A tyrosine on an exposed strand is the landmark of this site on a universal stress protein from an unclassified Enterococcus. The starting nanobody lays its CDR3 along that strand, while CDR1 and CDR2 meet a nearby helix rich in charged residues. All structures and binding effects here are computed from modelled interfaces, not measured.

Target sequence: MMADKYTNILVAVDDSEQANKAFKEAVAIAKRNDAVLCILSTFAIPTYDSLGLSIQSIIDMAEKETEQLVREKTEQAKNSGLKNVIYRVVQGHPKHIIVKMIKSEGYDLVVMGSSGKGAVERTLLGSNTSFVVNHAPCDVLVVKDKS

Starting nanobody, numbered sequentially like the target: DVQLVESGGGLVQAGGSLRVSCAASGRTFIISTMGWFRQAPGKEREFVAAIKRSTGDTYYADSVKGRFTISRDSAKNTVYLQMNSLKPEDTAVYYCAASRAVFSDDPDRPPVWDYWGQGTQVTVSS

Predicted complex (target, then binder):
Amino acid sequence: MMADKYTNILVAVDDSEQANKAFKEAVAIAKRNDAVLCILSTFAIPTYDSLGLSIQSIIDMAEKETEQLVREKTEQAKNSGLKNVIYRVVQGHPKHIIVKMIKSEGYDLVVMGSSGKGAVERTLLGSNTSFVVNHAPCDVLVVKDKS
Amino acid sequence: DVQLVESGGGLVQAGGSLRVSCAASGRTFIISTMGWFRQAPGKEREFVAAIKRSTGDTYYADSVKGRFTISRDSAKNTVYLQMNSLKPEDTAVYYCAASRAVFSDDPDRPPVWDYWGQGTQVTVSS
Repeated sequence: MMADKYTNILVAVDDSEQANKAFKEAVAIAKRNDAVLCILSTFAIPTYDSLGLSIQSIIDMAEKETEQLVREKTEQAKNSGLKNVIYRVVQGHPKHIIVKMIKSEGYDLVVMGSSGKGAVERTLLGSNTSFVVNHAPCDVLVVKDKS
Repeated sequence: DVQLVESGGGLVQAGGSLRVSCAASGRTFIISTMGWFRQAPGKEREFVAAIKRSTGDTYYADSVKGRFTISRDSAKNTVYLQMNSLKPEDTAVYYCAASRAVFSDDPDRPPVWDYWGQGTQVTVSS
């Protein structure tokens, strides 16, 4: 049975146009449902240091950059009139993080773009989106690129 | 994986000061936030303070603001909680915690903390 109303919505963002469309749809849905919106972004760590920097310095820079993105998205959501906005920045692979967070934090809707890249993958679901669709214990909305 | 070991607990008189520390070991590069929680007998575990690794930003529970200071060393693998102006109400087991996430401060939507220490007893006598 479909829920009468969403209460806790998760949207995964990066700096792609596809993620931006998904974000705008998630904000609209959260407003209509008077829901809490969580803005999630993730970052990966290189498996080796190819630049001569310490691995911790690289991690810190990636974390700061990713948090700046989610803070900007949070401000956009608040400026549009959405009152209940939180964010998470997590180190790791988006697909595993999203599924784990749904279980641990209790989201009833996840909003994602069809892919995180604008190249050949525009016509296929990205690996993260496909994984989440197949494994999430809640409703998943995939926002398409073409509209 | 990640292991957290607290130290520095003890007995102190009201109005006194105490510093507890938490050393993280193992795959510490995956930790984005470290913090302290406490649990008094018969009460639920409550948030005390947290520090973000990348920026050094700190967050405090209202009950300890102005009295407690969280900090980290230059290696960012050891976190300290300096507790000043201690009250009998501060008596508790203090737990170190770590998270792989940076998160907005929202007490209605607390994040999941991934790693926990075994705790250190702090007792404040009147």

The Ala101Val replacement in CDR3 is predicted to compromise affinity severely. The binder's alanine only grazes the target's Val89 and Val90, and with valine the complex cannot be reliably modelled. A branched side chain may hold the loop too far from the strand.

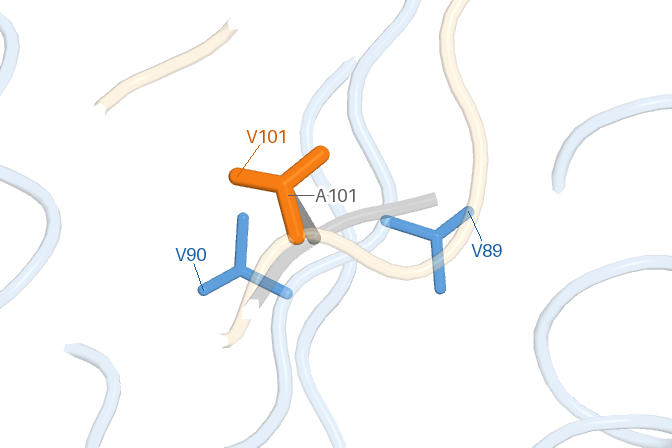
Ala101Val near the target's Val89 and Val90, with the old side chain gray, the new one orange and target residues blue. In every panel, a dashed line is a polar contact in that particular model; some don't hold up in repeat predictions, and the text doesn't count them.

Bottom line on Ser32Thr in CDR1: much poorer predicted binding. The binder's serine hydrogen bonds to the target's Glu63. Threonine keeps a hydroxyl yet yields no dependable binding mode, which suggests little room for an extra methyl.

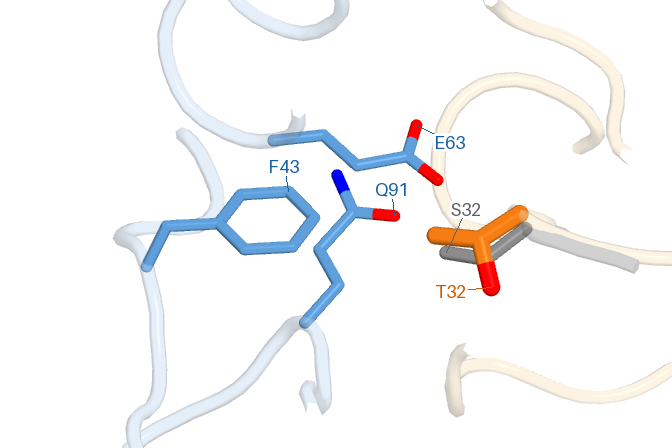
Ser32Thr with the target's Phe43, Glu63 and Gln91.

On a quick pass, Ser54Asp in CDR2 seems to hurt predicted binding badly. The serine nestles against the target's Asp60, Glu63 and Lys64, hydrogen bonding to Glu63 and, through its backbone, to Lys64. The variant's placement is uncertain, but aspartate would likely remove a donor and add negative charge beside two acids.

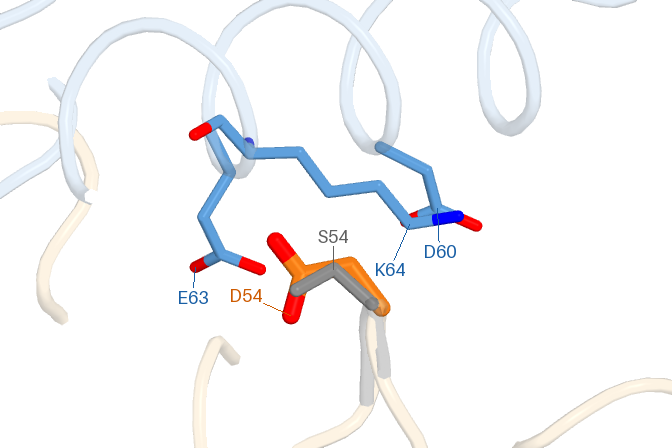
Ser54Asp, laid onto the earlier pose, with the target's Asp60, Glu63 and Lys64.

The way I see it, Arg53Thr in CDR2 is a large predicted loss for binding. Arginine rests against the target's Gln56, whereas threonine leaves the docking unresolved. It may lack both the reach and the positive charge that suit this acidic stretch of helix.

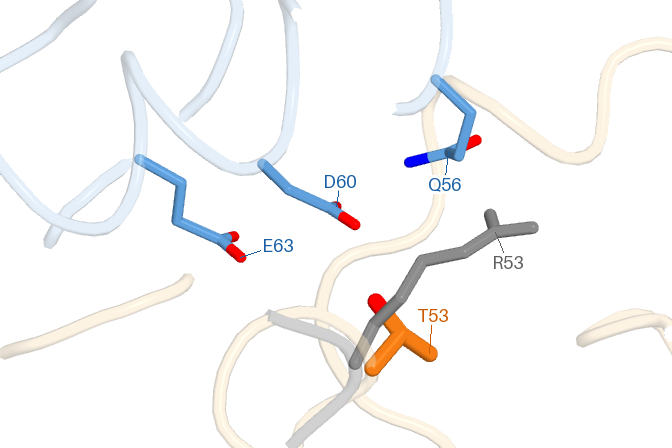
Arg53Thr, laid onto the earlier pose, with the target's Gln56, Asp60 and Glu63.

With Ser32Gln, predicted affinity falls far below that of the current lead, still the starting design. Glutamine could in principle replace serine's hydrogen bond to the target's Glu63, but no trustworthy complex emerges. As with threonine, size is the likely obstacle.

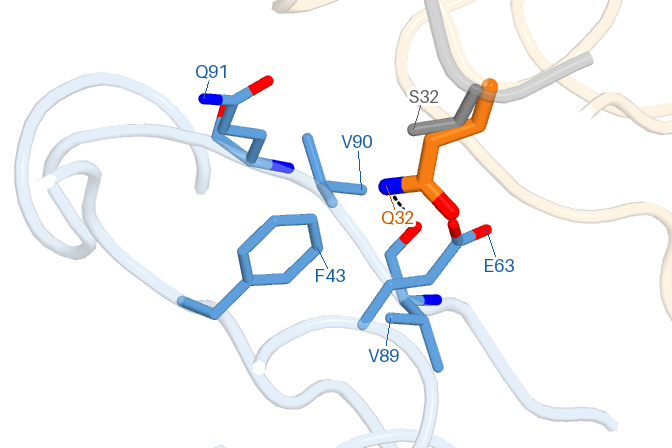
Ser32Gln with the target's Phe43, Glu63, Val89, Val90 and Gln91.

The expected effect of Val102Ser in CDR3 on affinity is beneficial. Valine presses a nonpolar side chain against the target's Glu63 and Glu67. Serine instead hydrogen bonds to Glu67 and keeps the backbone pairing with Val89, probably a better match for such acidic surroundings.

Elsewhere, the binder's Lys52 gains a hydrogen bond to the target's Tyr87, Asp57 a salt bridge with Arg71, and Val112 a contact with Glu105. The binder's Phe29 loses touch with Ile45 and Thr55 with Lys64, and Lys76 gives up its salt bridge with Asp60. This variant becomes the current lead.

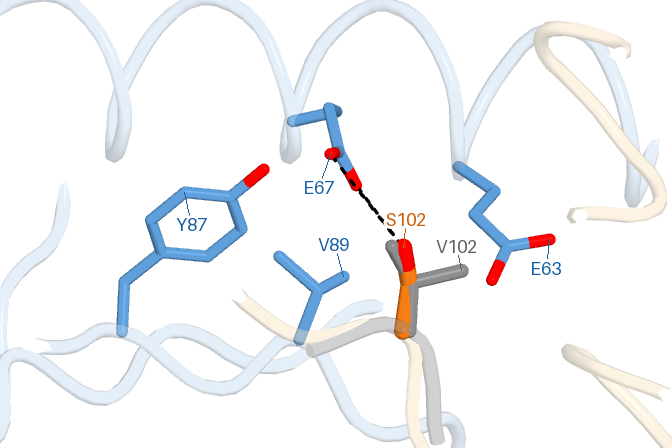
Val102Ser with the target's Glu63, Glu67, Tyr87 and Val89.

The Ser32Arg replacement is predicted to weaken affinity sharply. Arginine might seem a natural partner for the target's Glu63, yet it gives no credible docking where serine makes a hydrogen bond. Threonine, glutamine and arginine are all larger than serine, so limited space plausibly outweighs complementary charge.

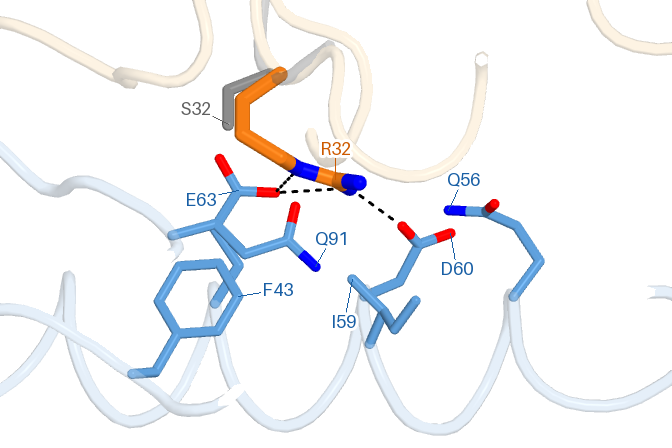
Ser32Arg with the target's Phe43, Gln56, Ile59, Asp60, Glu63 and Gln91.

For Asp106Arg in CDR3, the bottom line is poorer predicted binding. Aspartate leans on the target's Ile86, while arginine finds no lasting partner, and the binder's Val112 loses its contact with Glu105. The longer, oppositely charged side chain may unsettle this part of the loop.

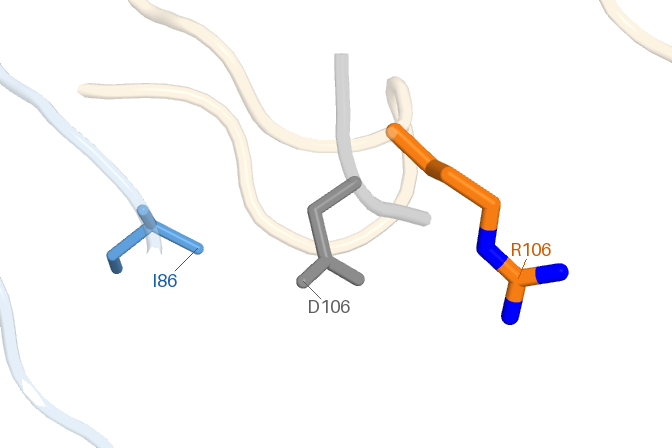
Asp106Arg beside the target's Ile86.

At first look, Ser104Thr in the binder's CDR3 seems to hurt modelled binding greatly. Serine touches the target's Ile86 and Tyr87, pairs backbone to backbone with Tyr87, and adds a side-chain hydrogen bond to that backbone. With threonine the binding mode is uncertain, perhaps because its methyl crowds this close pairing.

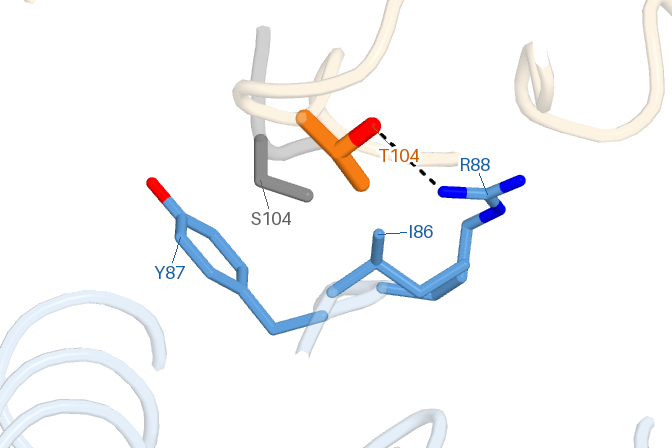
Ser104Thr with the target's Ile86, Tyr87 and Arg88.

I read Ser104Asp, at the same binder position, as a large predicted loss. Serine's bonds to the target's Tyr87 give way to a complex that cannot be placed with any assurance. Aspartate is larger and cannot donate a side-chain hydrogen bond, so the strand probably needs both a small residue and a hydroxyl here.

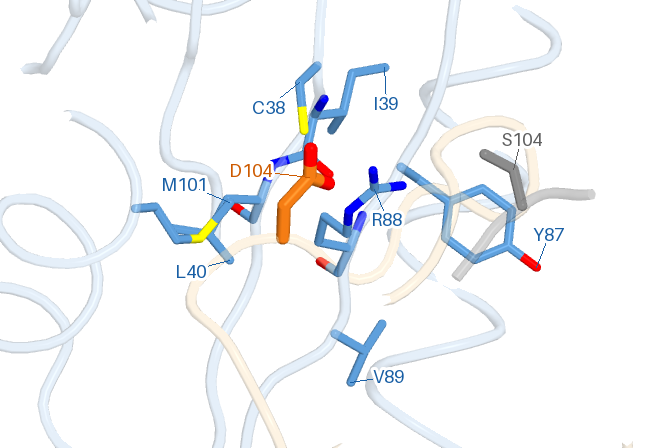
Ser104Asp, laid onto the earlier pose, with target residues including Tyr87, Arg88 and Val89.

Phe29Trp in CDR1 leaves predicted affinity greatly diminished versus the current lead. In the lead, phenylalanine lies against the target's Tyr48 and Ile59, and its backbone hydrogen bonds to Gln91. Tryptophan keeps Ile59, trades Tyr48 for Asp49 and loses that bond. The binder's Arg53 also leaves Gln56, and Ser54 loses its backbone bond to Lys64, suggesting that the bigger ring disturbs CDR2 as well.

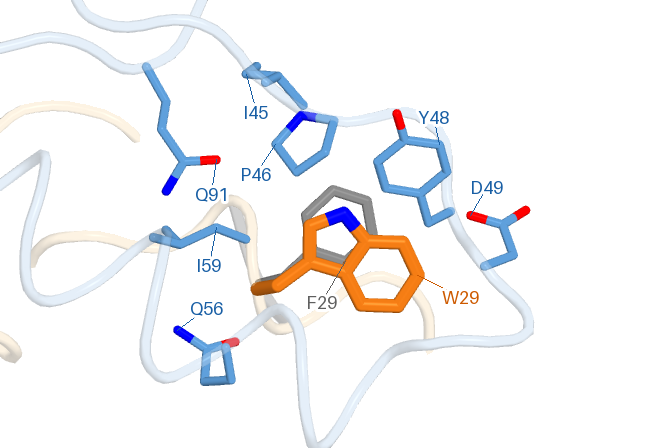
Phe29Trp with target residues including Tyr48, Asp49, Ile59 and Gln91.

The computed effect of Arg109Asn in CDR3 on affinity is beneficial. Asparagine gives up arginine's hydrogen bond to the target's Asn8 but keeps the contacts with Val36 and Ile86 and the backbone bond to Arg88. The binder's Lys76 regains its salt bridge with Asp60. Removing a positive charge near the target's Arg88 may help, though the contacts do not fully explain the gain. The current lead now carries Val102Ser+Arg109Asn.

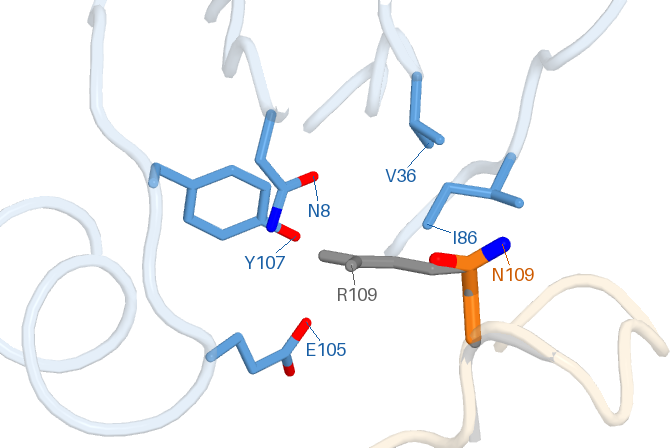
Arg109Asn with the target's Asn8, Val36, Ile86, Glu105 and Tyr107.

The Phe103Gln replacement in CDR3 is predicted to compromise affinity. Phenylalanine lies against the target's Arg88, and glutamine keeps that contact while adding a hydrogen bond. The binder's Arg53 also gains salt bridges with Asp60 and Glu63. However, Ser54 loses its hydrogen bond to Glu63, Lys76 its bridge to Asp60, and Asn109 its backbone bond to Arg88. The new polar contacts apparently do not make up for these losses and the missing ring.

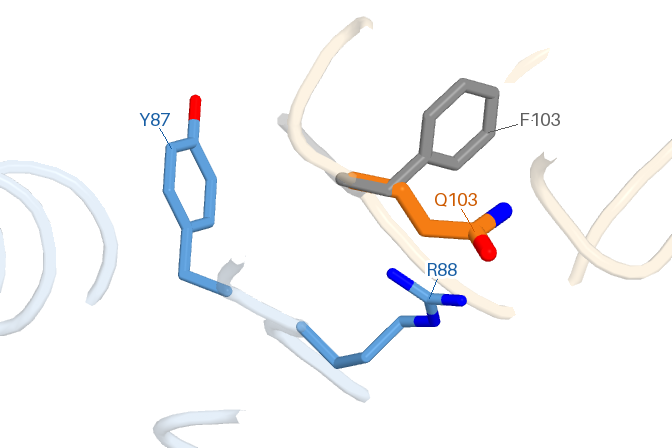
Phe103Gln with the target's Tyr87 and Arg88.

Bottom line on Ser104Thr, this time in the binder carrying Asn109: much poorer predicted binding. Threonine still touches the target's Tyr87 but loses both of serine's hydrogen bonds and the Ile86 contact, and the nanobody shifts. The binder's Ser102 picks up contacts with Glu63 and Val89, and Asn109 bonds to the Tyr87 backbone. Meanwhile Ser32, Lys52 and Ser54 lose hydrogen bonds to Glu63, Tyr87 and Lys64, respectively. This fits the idea that an extra methyl disrupts the strand pairing.

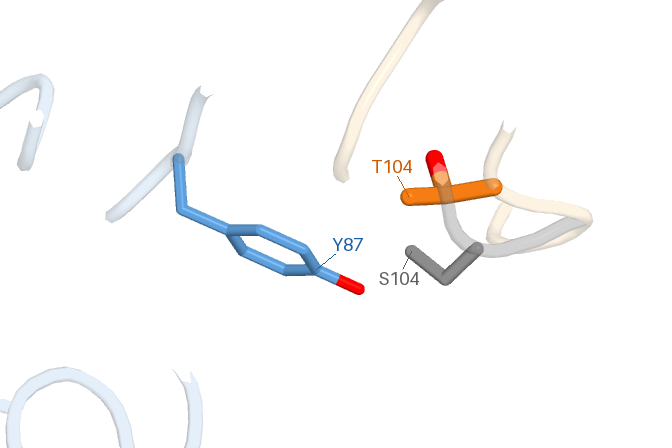
Ser104Thr beside the target's Tyr87, with the old binder laid onto the new pose.

A quick pass on Lys52Arg in CDR2 points to far weaker predicted binding. Both residues form a salt bridge with the target's Glu67 and sit near the like-charged Arg71, but arginine loses lysine's snug fit against Glu67 and its hydrogen bond to Tyr87. The binder's Ser102 gains bonds to Glu63 and the Val89 backbone, while the Asp57 and Lys76 salt bridges and the Ser54 backbone bond disappear. The broader guanidinium group probably fits this polar network poorly.

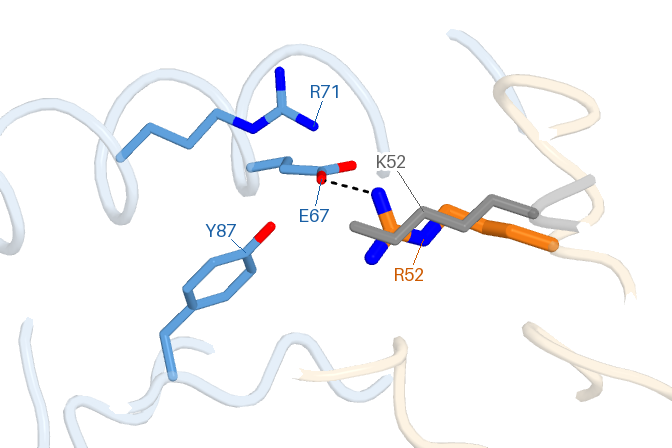
Lys52Arg with the target's Glu67, Arg71 and Tyr87.

As I see it, Phe103Tyr is a large predicted loss for binding. Unlike phenylalanine on the target's Arg88, tyrosine makes no consistent contact, and the nanobody moves. The binder's Arg100 now meets Val90 and Asn109 meets Tyr87, but Lys52 loses its bond to Tyr87, Ser54 its bond to Glu63, and Asp57 its bridge to Arg71. With glutamine also faring worse, this position seems to prefer a ring without a polar tip.

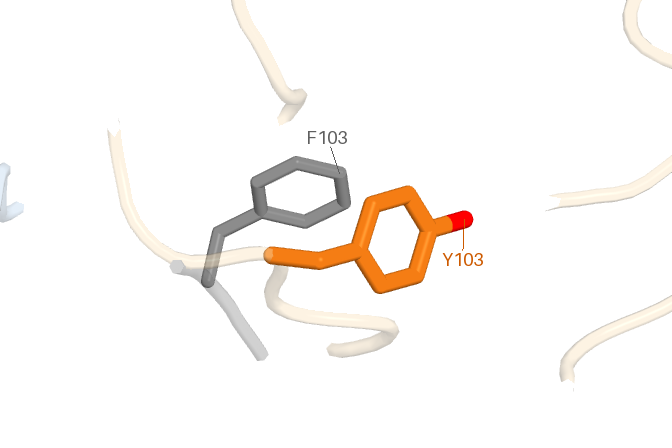
Phe103Tyr, with the old binder laid onto the new pose and no target residue close enough to draw.

The best design overall is Val102Ser+Arg109Asn, with a confidently modelled interface and predicted binding far better than the starting nanobody's.

Final sequence: DVQLVESGGGLVQAGGSLRVSCAASGRTFIISTMGWFRQAPGKEREFVAAIKRSTGDTYYADSVKGRFTISRDSAKNTVYLQMNSLKPEDTAVYYCAASRASFSDDPDNPPVWDYWGQGTQVTVSS

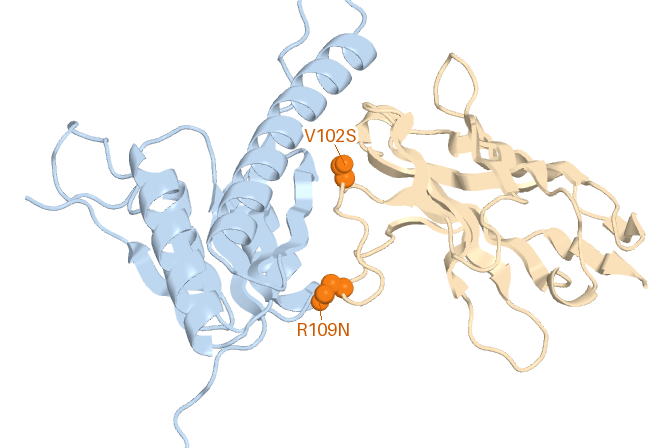
The final complex, with the target pale blue, the binder pale orange and the changed side chains as orange spheres.

Along this target's strand, the predictions favor a CDR3 that stays close enough to pair backbones with Tyr87 and Val89. That means serine at binder positions 102 and 104, alanine at 101, and phenylalanine at 103 against the target's Arg88. Around the target's Ile86, they prefer the short polar side chains of the binder's Asp106 and Asn109 to arginine.

On the helix, they favor small hydroxyl donors, with the binder's Ser32 and Ser54 facing Glu63 and Ser102 facing Glu67. The binder's Lys52 links Glu67 to Tyr87, Arg53 reaches Gln56, and Phe29 covers Ile59. Salt bridges from the binder's Asp57 and Lys76 to the target's Arg71 and Asp60 accompany the best design, though neither position is tested directly.

The models argue against added bulk at binder positions 29, 32, 101 and 104, a short side chain at 53, an acid at 54 and a polar group at 103. Even conservative replacements, such as serine to threonine, lysine to arginine and phenylalanine to tyrosine, carry large predicted costs at the positions tried.